Researcher: The target is the bacterial molybdopterin synthase sulfur carrier subunit: MIQVKVKCFSQVKYVLGKDEMSLALEPGTTSAELEELVRNQAQGKLDKVTLRIAVNQKYIPAEIELKNGDEVAFIPPVQGG

The starting antibody Fv, with heavy (HC) and light (LC) chains each numbered sequentially, is: VH: QVQLQQSGPGLVKPSGTLSLTCAVSGASKHSKMGASWVRQSPGRGLEWIGGIPRSGTTVYSPSLKSRVTMSVDQPKNQFSLHLTSVTAADTAVYYCARLQAAIWYWGQGTLVTVSS VL: DIQLTQSPSSLSVSVGDRVTITCRASQALSNSLAWYQQKPGKAPKLLLYAVSNLQSGVPSRFSGSGSGTDFTLTISSLQPEDFATYYCQHHSEKLFFGGGTKVEIK

Here is the predicted structure of the unmutated complex.
């Protein structure tokens, strides 16, 4: 298993009601699969929200395979809609 | 949302082969998927049968390893279980389960009775 | 192999009671520990994953905690629909289950 921390900011933090989640993920889990988990936890409240993905404080434009110790953030627009 | 639908016969004769299929829908577009089979009988609780990890070799429960085969049909998003030489002790509800990220999704269950 | 020991094996409780169920592992675990609720004739229903994360649609009266070898499921105020059997589960390459805790009406 790999250990990943999801950092929650702004709208994601408010919708999920937490600053972070610590998760044990199967090796080979991708950033897209993790995003799907976060969106499902939000119960539709993030469906209209564009999220950028940062891994270890670097924006990641494409789906990547996550590694042990990664810190992942799903970042909503600063100005919102 | 990920959904698992099980199919297969619910009655198997002693010494026969138990065969079940699990169809997955609503899954992520990732090309490789993990899956497991679990069974539950009244006196034993939940018992893991085996699993196909996303990136590794299929692993079977030591107690069932000699009689169990699992396979994946990736184009059809289907997982299969075969258990040979069945006895009354194999009577149980059988579940398929699939890990996506940190969450296991479960099929509806299939009661399989081993009886003459 | 990892063994998960649940305590107690059964509870007789009343609506409104605080319920605490423990899961002890034979060795220290990663945080891939989940809790399930199962009612007769139904598949196990996920309550909590990764120790303390509440599954979507599960009431907030359910909570989870723990680390290492000791993990706890808590129901803060038992409701009539909460009478069920509860299982802890750990996964790695294999799946490991606790023996279950039956929560029944007093």
């Amino acid at each position: 298993m790999i250990q990943v921390k999801v950092k929650c900011f702004s709208q994601v933090k408010y919708v999920l009601g937490k600053d972070e989640m610590s998760l044990a993920l199967e090796p080979g889990t991708t950033s897209a699969e993790l995003e799907e988990l976060v969106r499902n936890q939000a119960q539709g409240k993030l469906d209209k929200v564009t999220l950028r993905i940062a891994v270890n404080q670097k924006y990641i434009p494409a789906e990547i395979e996550l590694k042990n110790g990664d810190e992942v953030a799903f970042i909503p627009p600063v100005q919102g809609g | 949302q990920v959904q698992l639908q099980q199919s297969g016969p619910g009655l198997v004769k002693p010494s026969g082969t138990l065969s079940l299929t699990c169809a997955v829908s609503g899954a992520s577009k990732h090309s490789k998927m993990g899956a497991s089979w679990v069974r539950q009988s009244p006196g034993r609780g939940l018992e893991w049968i085996g699993g196909i990890p996303r990136s590794g070799t299929t692993v079977y429960s030591p107690s069932l390893k000699s009689r169990v085969t699992m396979s994946v049909d990736q184009p059809k998003n289907q997982f299969s279980l075969h258990l040979t030489s069945v006895t009354a002790a194999d009577t149980a509800v059988y579940y398929c389960a699939r890990l996506q990220a940190a969450i296991w999704y479960w099929g509806q269950g299939t009661l399989v009775t081993v009886s003459s | 192999d990892i063994q998960l020991t649940q305590s107690p094996s059964s509870l007789s409780v009343s609506v409104g009671d605080r319920v605490t169920i423990t899961c002890r592992a034979s060795q220290a675990l990663s945080n891939s520990l989940a809790w399930y609720q199962q009612k007769p004739g139904k598949a196990p229903k996920l309550l909590l994953y990764a120790v303390s994360n509440l599954q979507s649609g599960v009431p907030s009266r359910f909570s989870g905690s723990g680390s290492g070898t000791d993990f706890t499921l808590t129901i803060s105020s038992l409701q009539p629909e909460d009478f069920a059997t509860y299982y802890c589960q750990h996964h790695s390459e294999k799946l490991f289950f606790g023996g279950g805790t039956k929560v029944e009406i007093k």

Modeller: All structures and binding outcomes here are computed, not measured.

Researcher: Which way does HC S55R with HC L99N shift affinity?

Modeller: Downward, by prediction. In CDR-H2, R55 gains a salt bridge to target E33 and a hydrogen bond to the target P27 backbone. But in CDR-H3, N99 gives up leucine's packing on target E26. The pose shifts, and HC R54 also loses contacts with E26, so the losses may outweigh the gains.

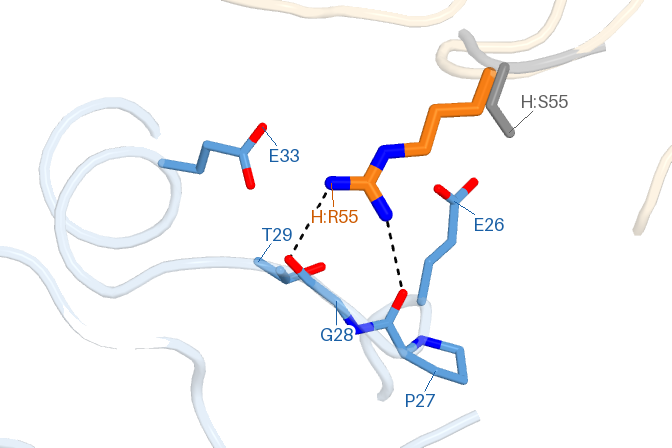
HC S55R near target P27 and E33, with the old binder overlaid on the new pose: old side chain gray, new orange, target residues blue. These views use one predicted model apiece and draw its polar contacts as dashes; the text goes by what most predictions agree on, which may be fewer bonds.

Researcher: Does LC A50G with LC S56R enhance affinity, reduce it or leave it alone?

Modeller: It is predicted to be neutral. Both sit in CDR-L2. Position 50 loses only marginal contact, while R56 trades a backbone hydrogen bond from target Q41 to N40 and adds a salt bridge to target D47. We keep the starting design.

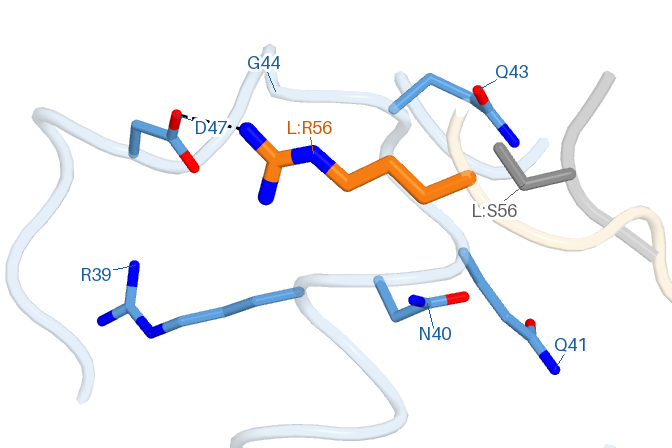
LC S56R near target N40, Q41, Q43 and D47.

Researcher: How does binding shift, if at all, with HC S55Q and HC A101E?

Modeller: Predicted binding falls sharply, and no reliable pose emerges. HC A101, in CDR-H3, lies close to target L25, E26, E33 and L37. Glutamate there could bring crowding and charge repulsion, though the swaps aren't separated.

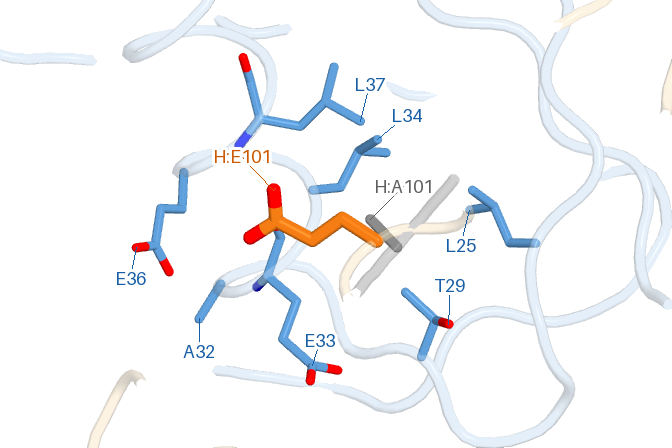
HC A101E overlaid on the earlier pose, near target L25, E33 and L37.

Researcher: Predict the direction for LC N31T with LC S92R.

Modeller: Affinity likely drops. In CDR-L1, N31 hydrogen-bonds to the backbone of target strand residues S22 and A24. Threonine keeps only the A24 bond but adds one to target Q3. R92, like the serine, just grazes target M1. HC R54's salt bridge to target E26 also disappears, and the cause of the drop is unclear.

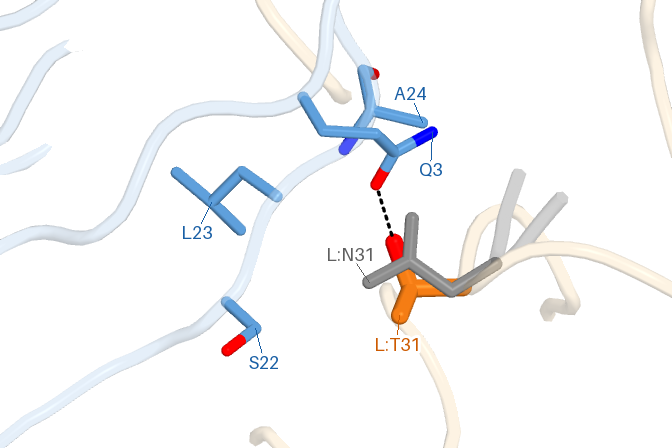
LC N31T near target Q3, S22 and A24.

Researcher: Classify the mutant with HC R54E and HC I103L.

Modeller: Strongly affinity-reducing in the prediction, with no trustworthy pose. R54, in CDR-H2, forms salt bridges with target E26 and E33, so reversing its charge plausibly turns attraction into repulsion. The other swap could contribute too.

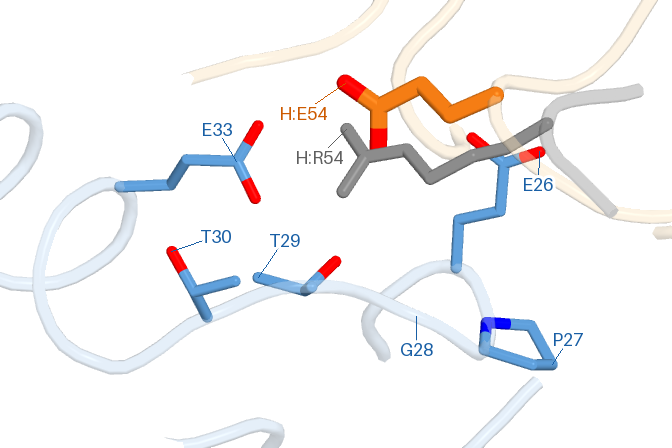
HC R54E overlaid on the earlier pose, near target E26, G28 and E33.

Researcher: What happens with HC I103L alone?

Modeller: Predicted binding shifts downward, though less than with the pair. Both side chains pack on target L37 from CDR-H3, but HC R54 loses its salt bridge to target E26. Isoleucine's branching may seat the loop better; the local contacts don't explain it.

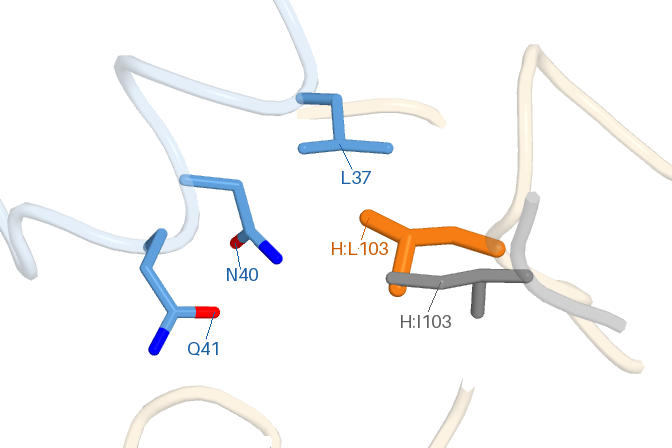
HC I103L near target L37, N40 and Q41.

Researcher: Which way does HC G34S move affinity?

Modeller: Upward; affinity likely rises. Glycine in CDR-H1 hardly reaches target E26, whereas serine hydrogen-bonds to it. A small hydroxyl seems to suit this acidic spot. This mutant becomes the running best.

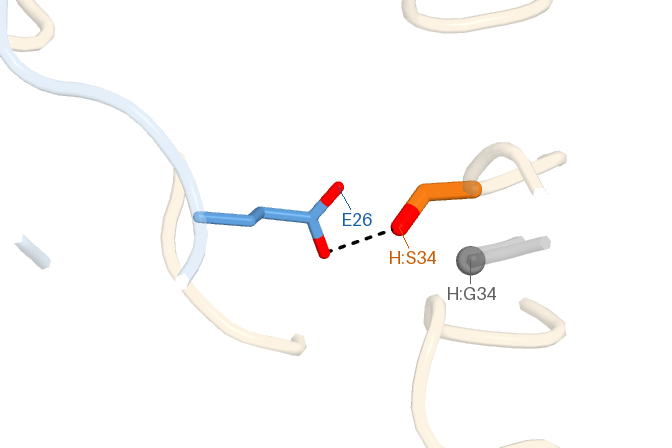
HC G34S beside target E26.

Researcher: How would you class LC L33F with LC S52D?

Modeller: Affinity-enhancing, as modelled. Position 33, in CDR-L1, makes no lasting target contact before or after. Neither does S52 in CDR-L2, but aspartate forms a salt bridge with target K18. That is the likelier cause, although an indirect effect of F33 remains possible. Both carry forward.

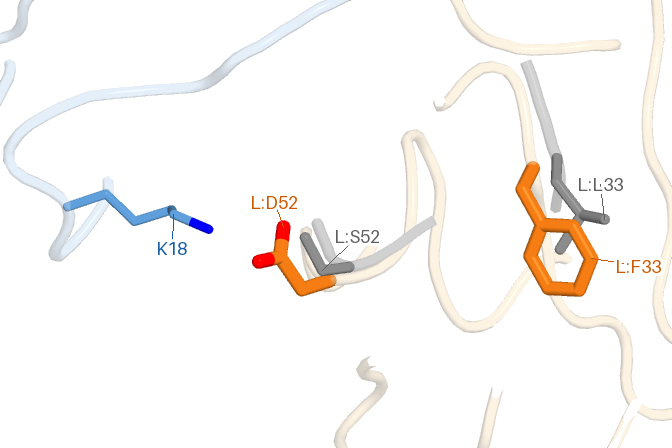
LC S52D and LC L33F, with target K18.

Researcher: Does binding shift with LC N31L and LC L54V?

Modeller: No clear shift is predicted. Leucine at 31 replaces hydrogen bonds to target Q3, S22 and A24 with packing on target S22 and L23, perhaps an even trade. Position 54 remains on the fringe. The running best stands.

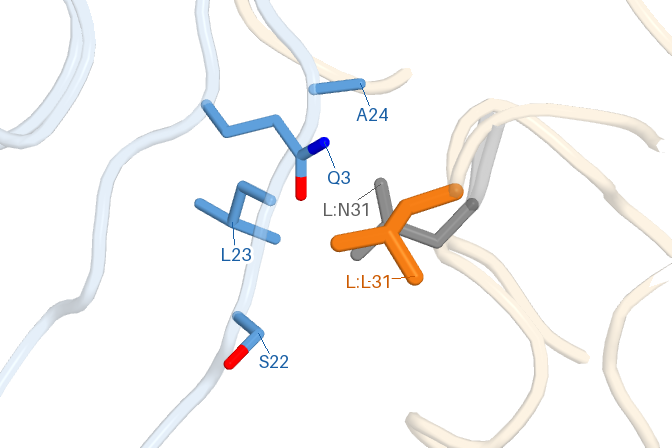
LC N31L near target Q3, S22, L23 and A24.

Researcher: Predict the direction for HC H30Y with HC I103W.

Modeller: Steeply downward, by prediction. In CDR-H1, tyrosine loses histidine's packing on target E33. Tryptophan spreads from target L37 onto N40 and Q41, while LC Q55 and LC S56 lose their hydrogen bonds to Q41, though others form. Its bulk may disturb the fit along this helix, but either swap could be responsible.

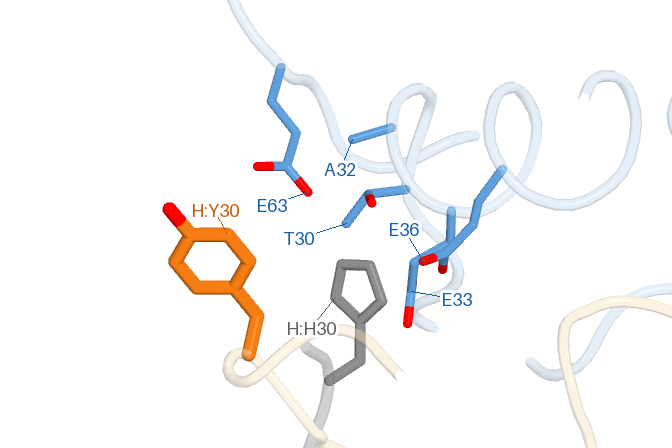
HC H30Y near target T30, E33 and E36.

Researcher: Classify LC Y49L with LC S56H.

Modeller: Likely affinity-reducing. Framework residue Y49 spans target L23, L37 and Q41, whereas the smaller leucine reaches only L37. H56 keeps packing on target Q43 but loses serine's contacts with Q41. Thinner coverage of this patch may explain the drop.

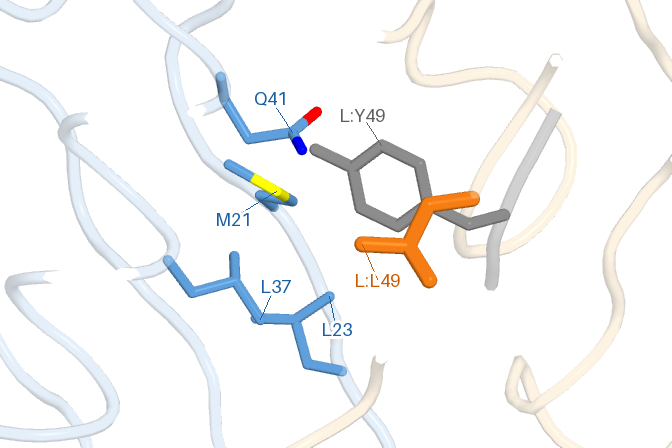
LC Y49L near target L23, L37 and Q41.

Researcher: How does binding respond to HC Q100L, LC S30N and LC S32A together?

Modeller: It is predicted to shift upward. In CDR-H3, L100 exchanges a hydrogen bond to target E36 for packing on target E33 and E36, whose side chains have nonpolar stems. Neighbouring HC A101 and A102 gain packing on target L34 and L23, respectively. In CDR-L1, N30 settles against target A24, while position 32 stays marginal. A snugger fit seems likely, and all three swaps join the running best.

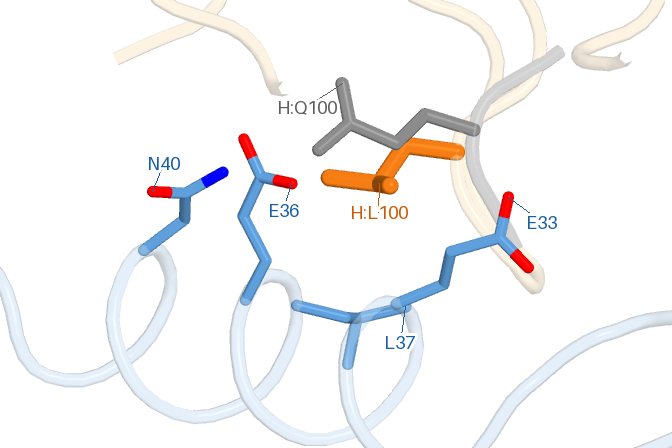
HC Q100L near target E33, E36 and L37.

Researcher: Which way does affinity go with HC M33H, HC P53G and HC A102V?

Modeller: It likely drops. H33 gains packing on target E33, and V102 rests on target L23 as alanine does. G53 loses a faint contact with target E26, and adjacent HC R54 loses its backbone hydrogen bond there. Removing proline may loosen CDR-H2, but no swap is isolated.

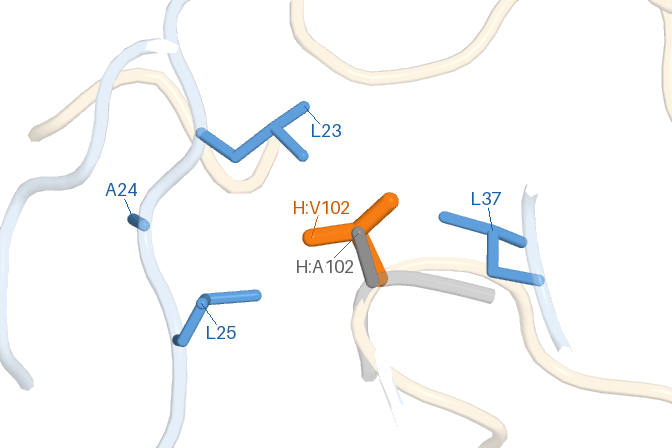
HC A102V near target L23, L25 and L37.

Researcher: How would you class LC S56P?

Modeller: Neutral, by prediction. Proline has no backbone NH, and the hydrogen bond to target Q41 goes, but packing on target Q41 and Q43 remains. That bond appears dispensable. We keep serine.

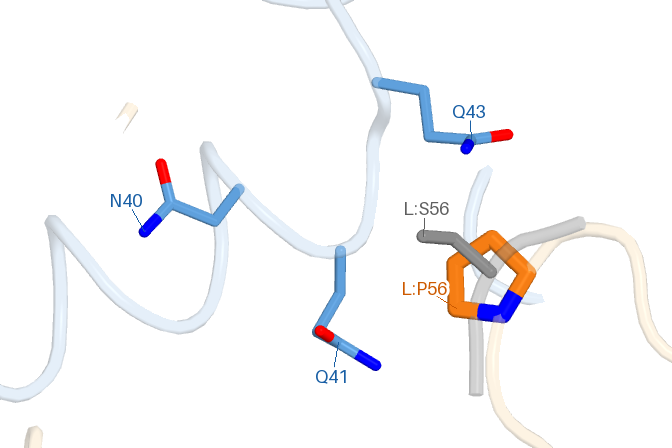
LC S56P near target Q41 and Q43.

Researcher: What shift, if any, follows HC L100Q with LC N30D?

Modeller: Predicted binding shifts downward. Glutamine regains its hydrogen bond to target E36, but the packing gained earlier by HC residues 100 to 102 disappears. D30 also lets go of target A24. This supports the value of that packing without separating the two positions.

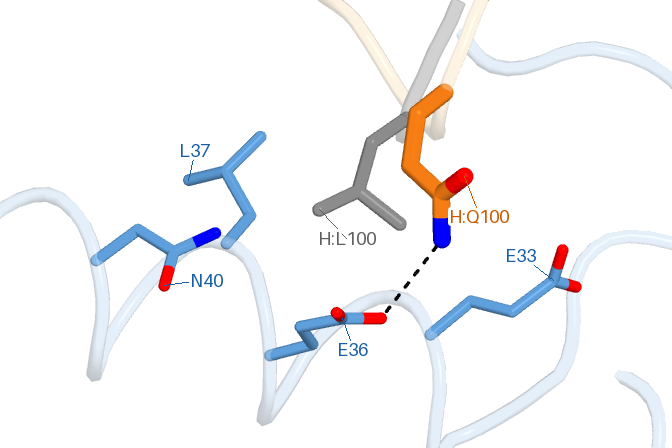
HC L100Q near target E33, E36 and L37.

Researcher: Which design is best overall?

Modeller: The one with HC G34S and Q100L plus LC S30N, S32A, L33F and S52D. It is predicted to bind far better than the start, with a confidently modelled interface: VH: QVQLQQSGPGLVKPSGTLSLTCAVSGASKHSKMSASWVRQSPGRGLEWIGGIPRSGTTVYSPSLKSRVTMSVDQPKNQFSLHLTSVTAADTAVYYCARLLAAIWYWGQGTLVTVSS VL: DIQLTQSPSSLSVSVGDRVTITCRASQALNNAFAWYQQKPGKAPKLLLYAVDNLQSGVPSRFSGSGSGTDFTLTISSLQPEDFATYYCQHHSEKLFFGGGTKVEIK

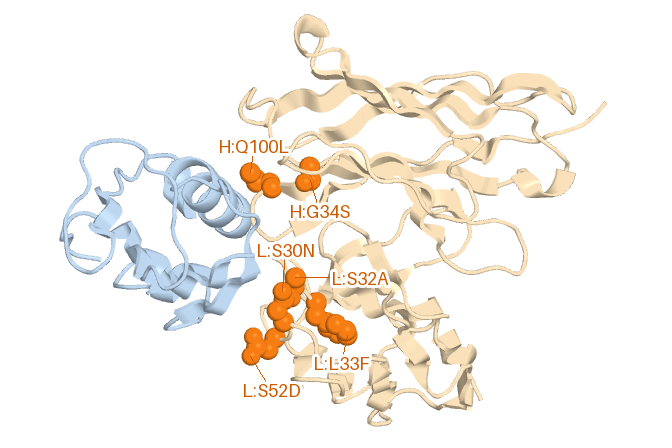
The final complex, with the target pale blue, the binder pale orange and changed side chains as orange spheres.

Researcher: What does this target want from a binder?

Modeller: The predictions favor a positive charge at HC 54, facing target E26 and E33, and a small hydrogen-bond donor at HC 34 for E26. An acid at LC 52 appears to suit target K18.

They also favor close nonpolar packing around target L23, L37 and the neighbouring helix surface: leucine at HC 99 and 100, alanine at HC 101 and 102, isoleucine at HC 103 and tyrosine at LC 49. Asparagines at LC 30 and 31 fit the target strand from S22 to A24, though LC 31 can also take leucine, and LC 56 tolerates arginine or proline.

They disfavor leucine at HC 103 and, on evidence from combined swaps, acids at HC 54 or 101, tryptophan at HC 103, glycine at HC 53 and a smaller side chain at LC 49.